# Minibinder substitutions against a DUF4258 domain-containing protein

The target was a DUF4258 domain-containing protein, and the binder was a 69-residue minibinder with three helices.

Target sequence: MRNEKITYRLHSVKRMFERKISAEEVRYVLETGEAIEEYPDDTPYPSRLILGCYKGRIIHIVAANNRLDEEIIVITVYEPDPSEWDQECKKRIR

Starting design: QRSFRELFREFMQFFMDEESDNFEAFARLFRELRRAFDYESTADLTEEEQRMWEEMYRFFTPVLEDQER

This is the structural model for those sequences.
């Protein structure tokens, strides 16, 4: 897998602590997860919503990829709310 | 020079401020707190504060290691 540097917005670190989602879980999801939404207009870099599962825990990560500096920027991390997402946590419920 | 208790409470106020999104300031305060922890008694902290510090120490150290690579 890539050796990209992982950096964090403080907002994401606060959510990780609040939900007890560790840096290990974040790395696993970034390495193995599936991009389920794309945000190509995000600045300064395009970002994606990534779905992963770590030991039965379903996790969403919004991350930007700075390919020039080989950096992944973790913008937010959360467990999807089942009232807002389908059973696979891939599509929003209207 | 501020005590560990004073630094811990300043860190907690900073970390709980939802308007703050300055990772560099967070990291600087946390490193300062770790250094103070090596040299000072934490007896002035309540049991709850001591448990919170221990959890934060374990939780945030890997986050800083990712950033420092």

The site on the target centred on the helical residues Leu10, Val13, Lys14, Met16 and Phe17. Beside them lay a strand (Lys5 to Tyr8), a loop (Lys20 to Ser22) and the helical Ala23 and Arg27. All structures and binding outcomes here were computed predictions, and none was measured experimentally. Each variant was made from the running best and compared with it.

## Phe15Glu, Phe59Tyr and Asp66Leu

Together, Phe15Glu, Phe59Tyr and Asp66Leu were predicted to destabilize the complex greatly. In the starting design, Phe15 in helix 1 lay against the target's Lys14 and Phe17. In helix 3, Phe59 covered the target's Met16, Phe17 and adjoining loop, while Asp66 hydrogen-bonded to its Tyr8 and formed a salt bridge with its Arg27. The variant could not be placed reliably, so the loss could not be traced to one substitution.

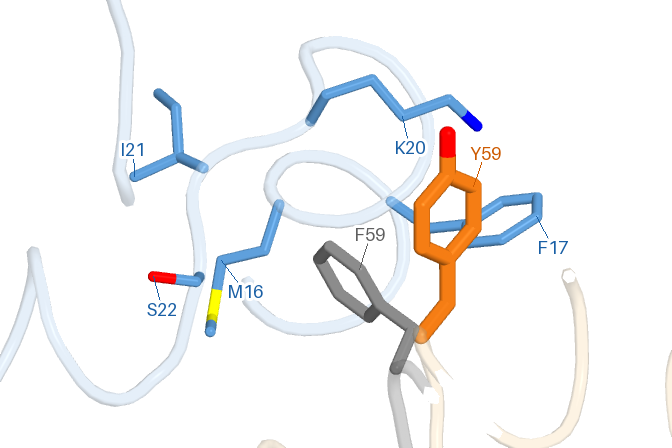
Phe59Tyr laid onto the earlier design's pose, with the old side chain in gray, the new one in orange and the target's Met16, Phe17, Lys20, Ile21 and Ser22 in blue. Here and below, any dashes link polar atoms that lie close in one sampled model; the discussion ignores those that don't recur across predictions.

## Met52Leu and Phe60Trp

The variant with Met52Leu and Phe60Trp was predicted to bind far more weakly. Both original helix 3 residues touched the target's Phe17, and Phe60 also met its Val13. The replacements remained hydrophobic, so shape or bulk may have been at fault, but there was no dependable model of the complex to check.

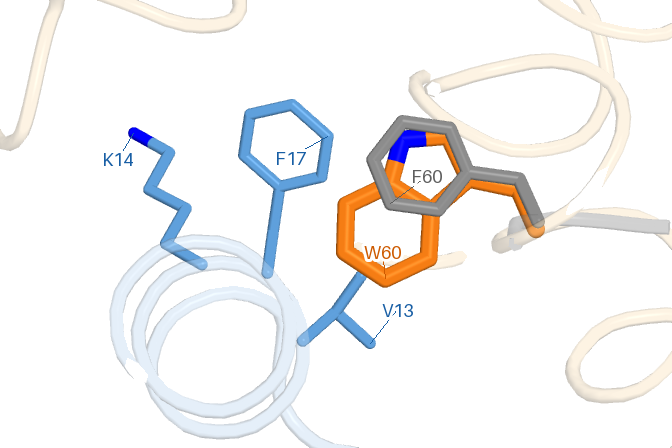
Phe60Trp with the target's Val13, Lys14 and Phe17.

## Met52Glu and Glu55Arg

Combining Met52Glu with Glu55Arg was predicted to stabilize the complex. Both helix 3 positions had touched the target's Phe17, and Glu55 had formed a salt bridge with its Lys20. Neither new residue kept a consistent hold on the target.

Elsewhere, the binder's Phe15 lost its backbone hydrogen bond to the target's Lys14 but gained contact with Leu10 and Val13, and the binder's Ser20 added a hydrogen bond to Lys14. The binder's Phe26 and Met56 lost some nonpolar contact. The benefit may therefore have been indirect, through better seating of Phe15. This variant became the running best.

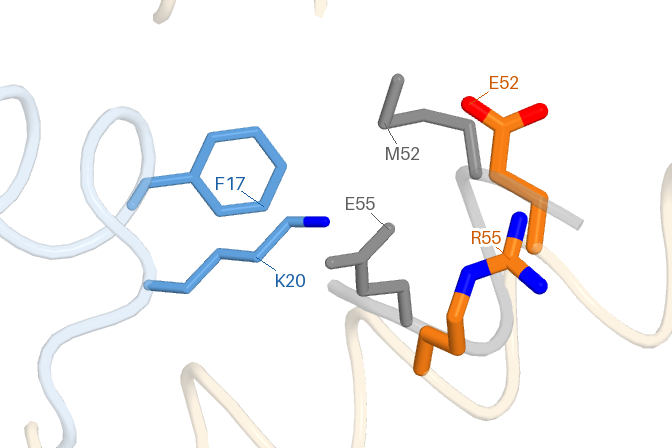
Glu55Arg and Met52Glu with the target's Phe17 and Lys20.

## Glu18Pro

With Glu18Pro, the binder was predicted to bind more tightly. Glu18, in the loop after helix 1, had formed a salt bridge with the target's Arg15, whereas proline only grazed its Lys14. The contacts did not explain the gain, though proline restricts the backbone and may have steadied the loop. Pro18 was carried forward alongside Glu52 and Arg55.

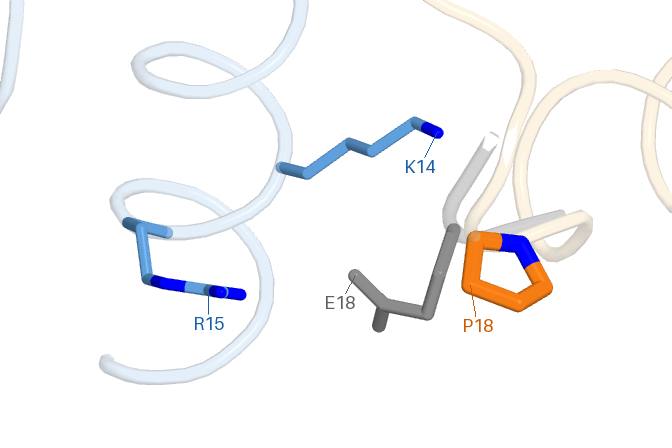
Glu18Pro with the target's Lys14 and Arg15.

## Phe15Val

Phe15Val alone was predicted to destabilize the complex severely. The phenylalanine ring had spanned the target's Leu10, Val13, Lys14 and Phe17, while valine reached only Phe17. The binder's Phe23 also lost contact with the target's Val13. Valine was probably too short to cover this patch.

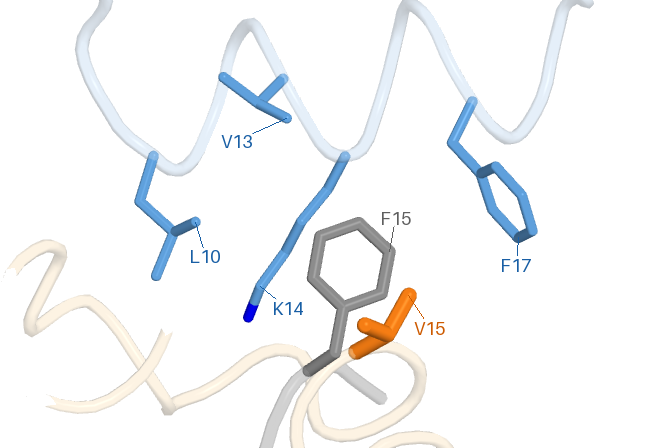
Phe15Val with the target's Leu10, Val13, Lys14 and Phe17.

## Phe26Tyr, Phe60Tyr and Arg69Asn

A variant carrying Phe26Tyr, Phe60Tyr and Arg69Asn was predicted to bind much more weakly. Phe26 in helix 2 had rested on the target's Leu10, and Phe60 on its Val13 and Phe17. The C-terminal Arg69 had only brushed its Lys5. Burying hydroxyl groups among nonpolar residues can be costly, but with the variant's placement uncertain, this remained conjecture.

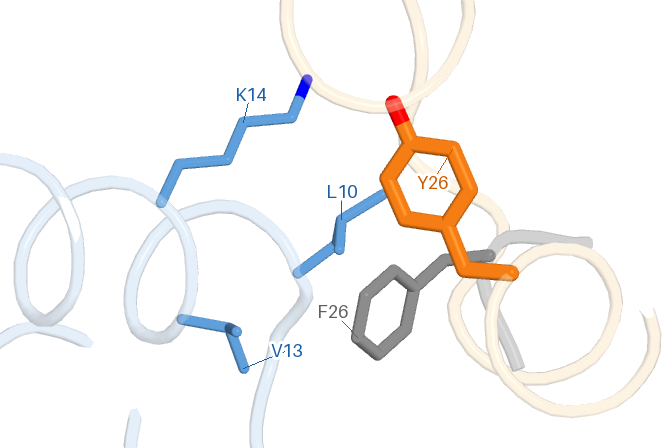
Phe26Tyr with the target's Leu10, Val13 and Lys14.

## Phe15Val, Ser20Val and Phe59Leu

Phe15Val, Ser20Val and Phe59Leu together were predicted to destabilize the complex sharply. Val15 hardly reached the target's Lys14 and Phe17. In the binder's loop, Val20 kept the backbone hydrogen bond to Lys14 but lacked the hydroxyl for serine's side-chain bond. Leu59 stayed against the target's Met16 and Phe17, and the binder's Glu52 and Arg55 gained contact with that Phe17. Phe15Val had already caused a large predicted loss alone, so the other substitutions could not be judged here.

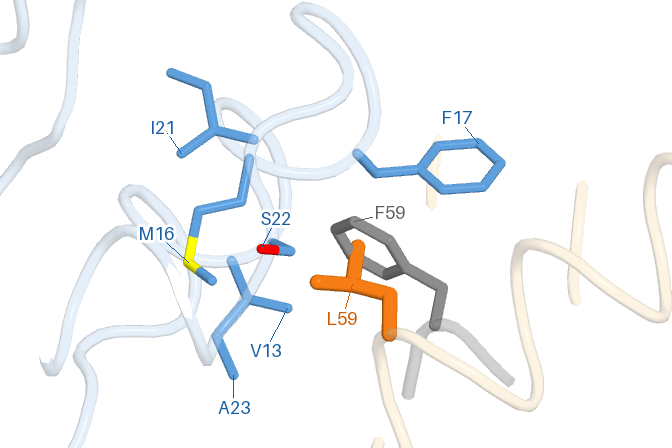
Phe59Leu with the target's Val13, Met16, Phe17, Ile21, Ser22 and Ala23.

## Asp21Trp

Asp21Trp gave a variant predicted to bind far more weakly. In the running best, this loop residue made only glancing contact with the target's Leu10, and tryptophan did the same, leaving the loss unexplained by contacts. Aspartate just before a helix often caps it, so the start of helix 2 may have suffered.

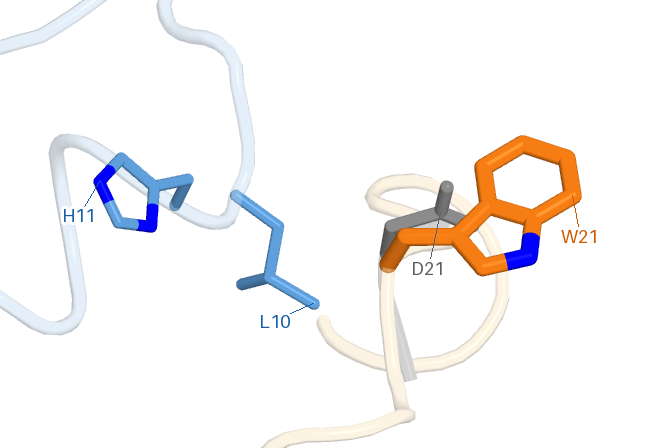
Asp21Trp with the target's Leu10 and His11.

## Phe15Tyr

The single substitution Phe15Tyr was predicted to destabilize the complex greatly. Tyrosine touched the target's Lys14 and made a backbone hydrogen bond to it, but gave up Leu10, Val13 and Phe17. New hydrogen bonds from the binder's Asp21 to the target's backbone did not compensate. The added hydroxyl probably kept the ring from settling into the nonpolar patch.

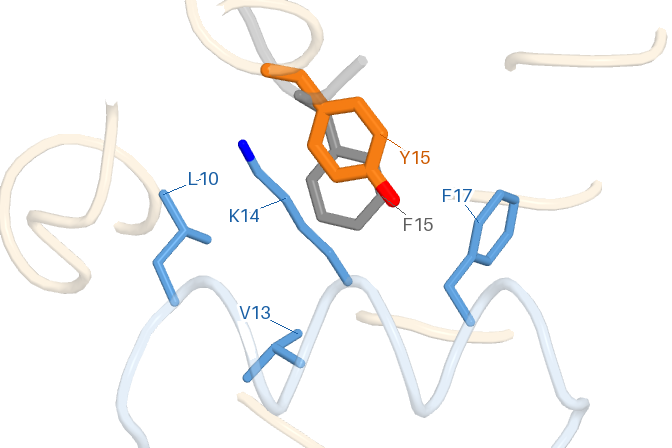
Phe15Tyr with the target's Leu10, Val13, Lys14 and Phe17.

## Phe59Val and Phe60Tyr

When Phe59Val was paired with Phe60Tyr, the binder was predicted to bind much more weakly. These neighbours in helix 3 had jointly covered the target's Val13, Met16, Phe17 and Ile21. Valine is smaller and less suited to helices, and tyrosine is more polar. Either could have mattered, as the variant had no trustworthy bound arrangement to inspect.

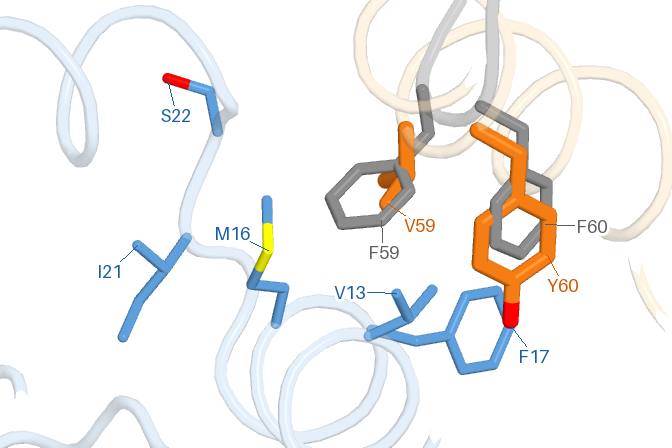
Phe59Val and Phe60Tyr with the target's Val13, Met16, Phe17, Ile21 and Ser22.

## Phe23Pro, Phe59Leu and Glu65Arg

Introducing Phe23Pro, Phe59Leu and Glu65Arg was predicted to destabilize the complex heavily, and the binder's position became uncertain. Phe23 in helix 2 had bridged the target's Tyr8 and Val13, and Phe59 had lain over its Met16, Phe17 and Ile21. Glu65 in helix 3 had no regular partner on the target. Losing the Phe23 ring was a plausible cause, though it was not tested separately.

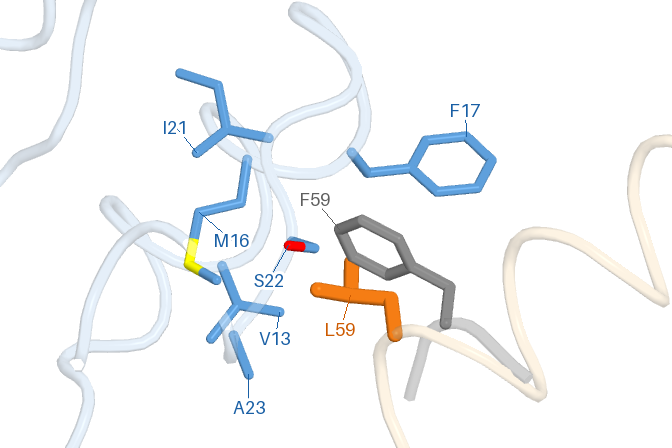
Phe59Leu with the target's Val13, Met16, Phe17, Ile21, Ser22 and Ala23.

## Phe15Ile

The Phe15Ile variant was predicted to bind more weakly. Like valine, isoleucine kept the target's Phe17 but lost Leu10, Val13 and Lys14. The predicted penalty was smaller than with valine or tyrosine, suggesting that this position needed both bulk and a wholly nonpolar side chain.

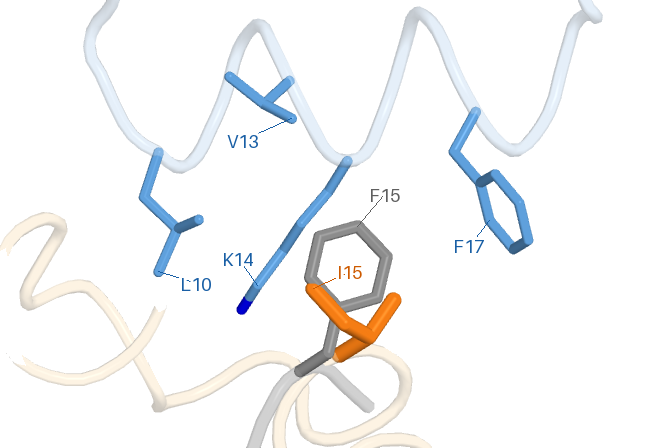
Phe15Ile with the target's Leu10, Val13, Lys14 and Phe17.

## Phe15Ser, Asp17Glu and Phe59Ala

Phe15Ser, Asp17Glu and Phe59Ala were jointly predicted to destabilize the complex severely. Ser15 only skimmed the target's Lys14, and Ala59 retained its Phe17 but not Met16 or Ile21. In the binder's loop, Glu17 lost the backbone hydrogen bond to Lys14, and Ser20 lost its side-chain bond. Removing both rings probably left much of the hydrophobic surface uncovered.

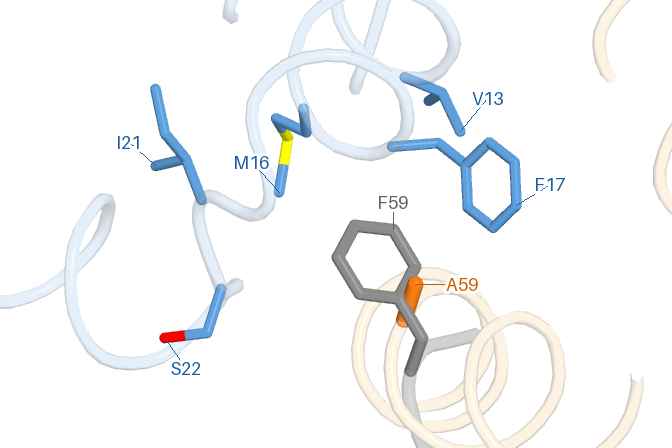
Phe59Ala with the target's Val13, Met16, Phe17, Ile21 and Ser22.

## Asp21Gln, Phe23Gly and Asp66Arg

With Asp21Gln, Phe23Gly and Asp66Arg, the binder was predicted to bind far more weakly, and no convincing complex emerged. Asp21 had little direct contact to lose, but glycine removed the ring that met the target's Tyr8 and Val13. Arginine at position 66 reversed the charge that had paired with the target's Arg27, which may have added repulsion.

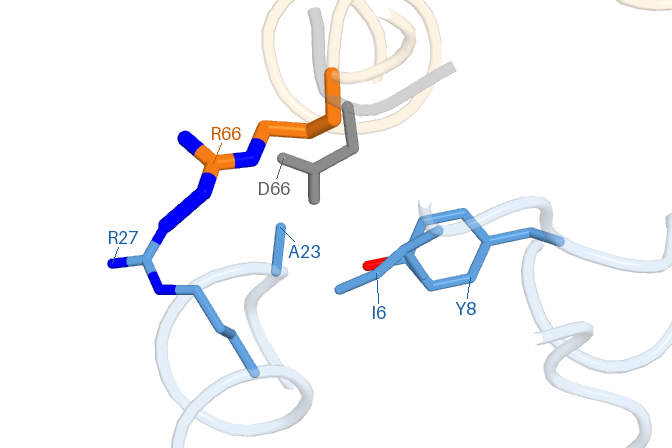
Asp66Arg with the target's Ile6, Tyr8, Ala23 and Arg27.

## Phe15Arg and Asp17Lys

The pair Phe15Arg and Asp17Lys was predicted to destabilize the complex greatly. Both original residues had engaged the target's Lys14, Phe15 through its ring and Asp17 through a backbone hydrogen bond. Losing the ring and bringing positive charge near that lysine were both likely to be unfavorable, although the new contacts could not be resolved.

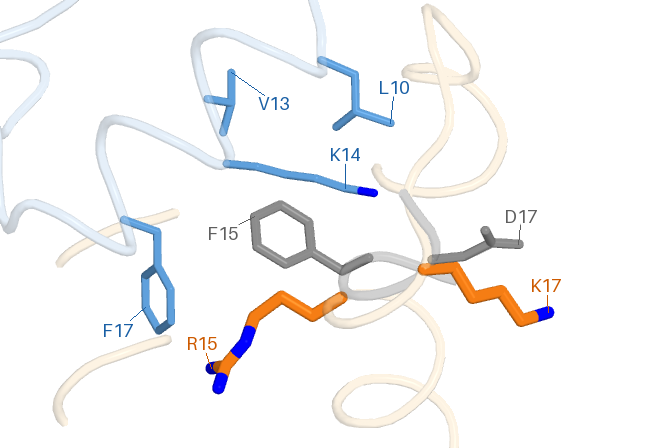
Phe15Arg and Asp17Lys with the target's Leu10, Val13, Lys14 and Phe17.

## Phe59Leu, Pro62Gly and Arg69Gln

The variant combining Phe59Leu, Pro62Gly and Arg69Gln was predicted to bind more tightly. Leu59 kept the target's Met16 and Phe17 and exchanged Ile21 for Ser22. Gly62 in helix 3, like the proline before it, just brushed the target's Ala23, and Gln69 dropped the faint contact with its Lys5.

The binder's Arg55 now hydrogen-bonded to the backbone of the target's Phe17 and leaned against its Lys20, while the binder's Phe26 regained the target's Val13. The same Arg55 contacts had appeared in the earlier Leu59 variant that could be placed, so leucine may have made room for them. No substitution was isolated, and all three were carried forward.

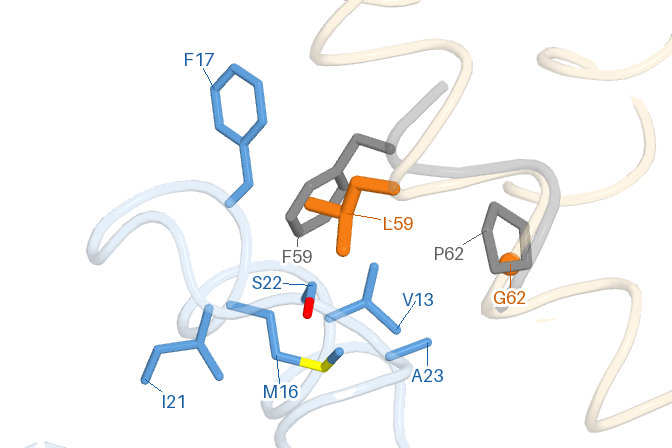
Phe59Leu and Pro62Gly with the target's Val13, Met16, Phe17, Ile21, Ser22 and Ala23.

## Asp17Glu, Phe23Asn and Arg55Lys

Asp17Glu, Phe23Asn and Arg55Lys together were predicted to destabilize the complex sharply. Glu17 preserved the backbone hydrogen bond to the target's Lys14. Asn23 left the target's Tyr8 and Val13 and instead touched Leu10, hydrogen-bonding to its backbone. Lys55 still met the target's Phe17, but lost the hydrogen bond and put its charge close to the like-charged Lys20. Lost nonpolar contact and charge repulsion may both have contributed.

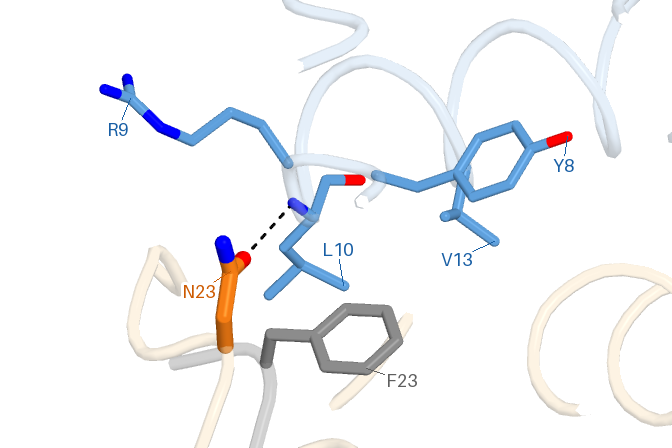
Phe23Asn with the target's Tyr8, Arg9, Leu10 and Val13.

## The final design

The best design overall carried Glu18Pro, Met52Glu, Glu55Arg, Phe59Leu, Pro62Gly and Arg69Gln. It was predicted to bind far more tightly than the starting design, and its interface was modelled with confidence.

Final sequence: QRSFRELFREFMQFFMDPESDNFEAFARLFRELRRAFDYESTADLTEEEQREWERMYRLFTGVLEDQEQ

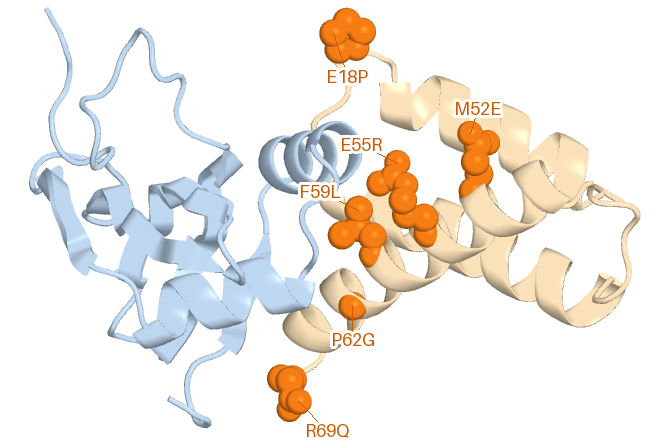
The whole final complex, with the target in pale blue, the binder in pale orange and the side chains that differ from the start as orange spheres.

## What this target wants from a binder

The predictions favored broad nonpolar coverage of the target's Leu10, Val13, Met16 and Phe17. The clearest preference was for phenylalanine at binder position 15, where valine, isoleucine and tyrosine each weakened predicted binding. The binder's Phe14, Phe23, Phe26, Met56, Phe60 and Val63 completed a hydrophobic surface that extended to the target's Tyr8, though none was tested alone. Leucine suited position 59 in the final combination.

Polar contacts bordered this core. The binder's Asp17 and Ser20 held the target's Lys14, and Arg55 bonded to the backbone of its Phe17. The binder's Asp66 engaged the target's Tyr8 and Arg27, while Gln67 bonded to its strand. In the binder's loop, the predictions favored proline over glutamate at position 18 and aspartate over tryptophan at position 21.

They argued against shrinking the ring at position 15 or making it polar. Less certainly, because the evidence came from combined substitutions, they also disfavored replacing Phe23, Phe60 or Asp66, or placing lysine beside the target's Lys14 or Lys20.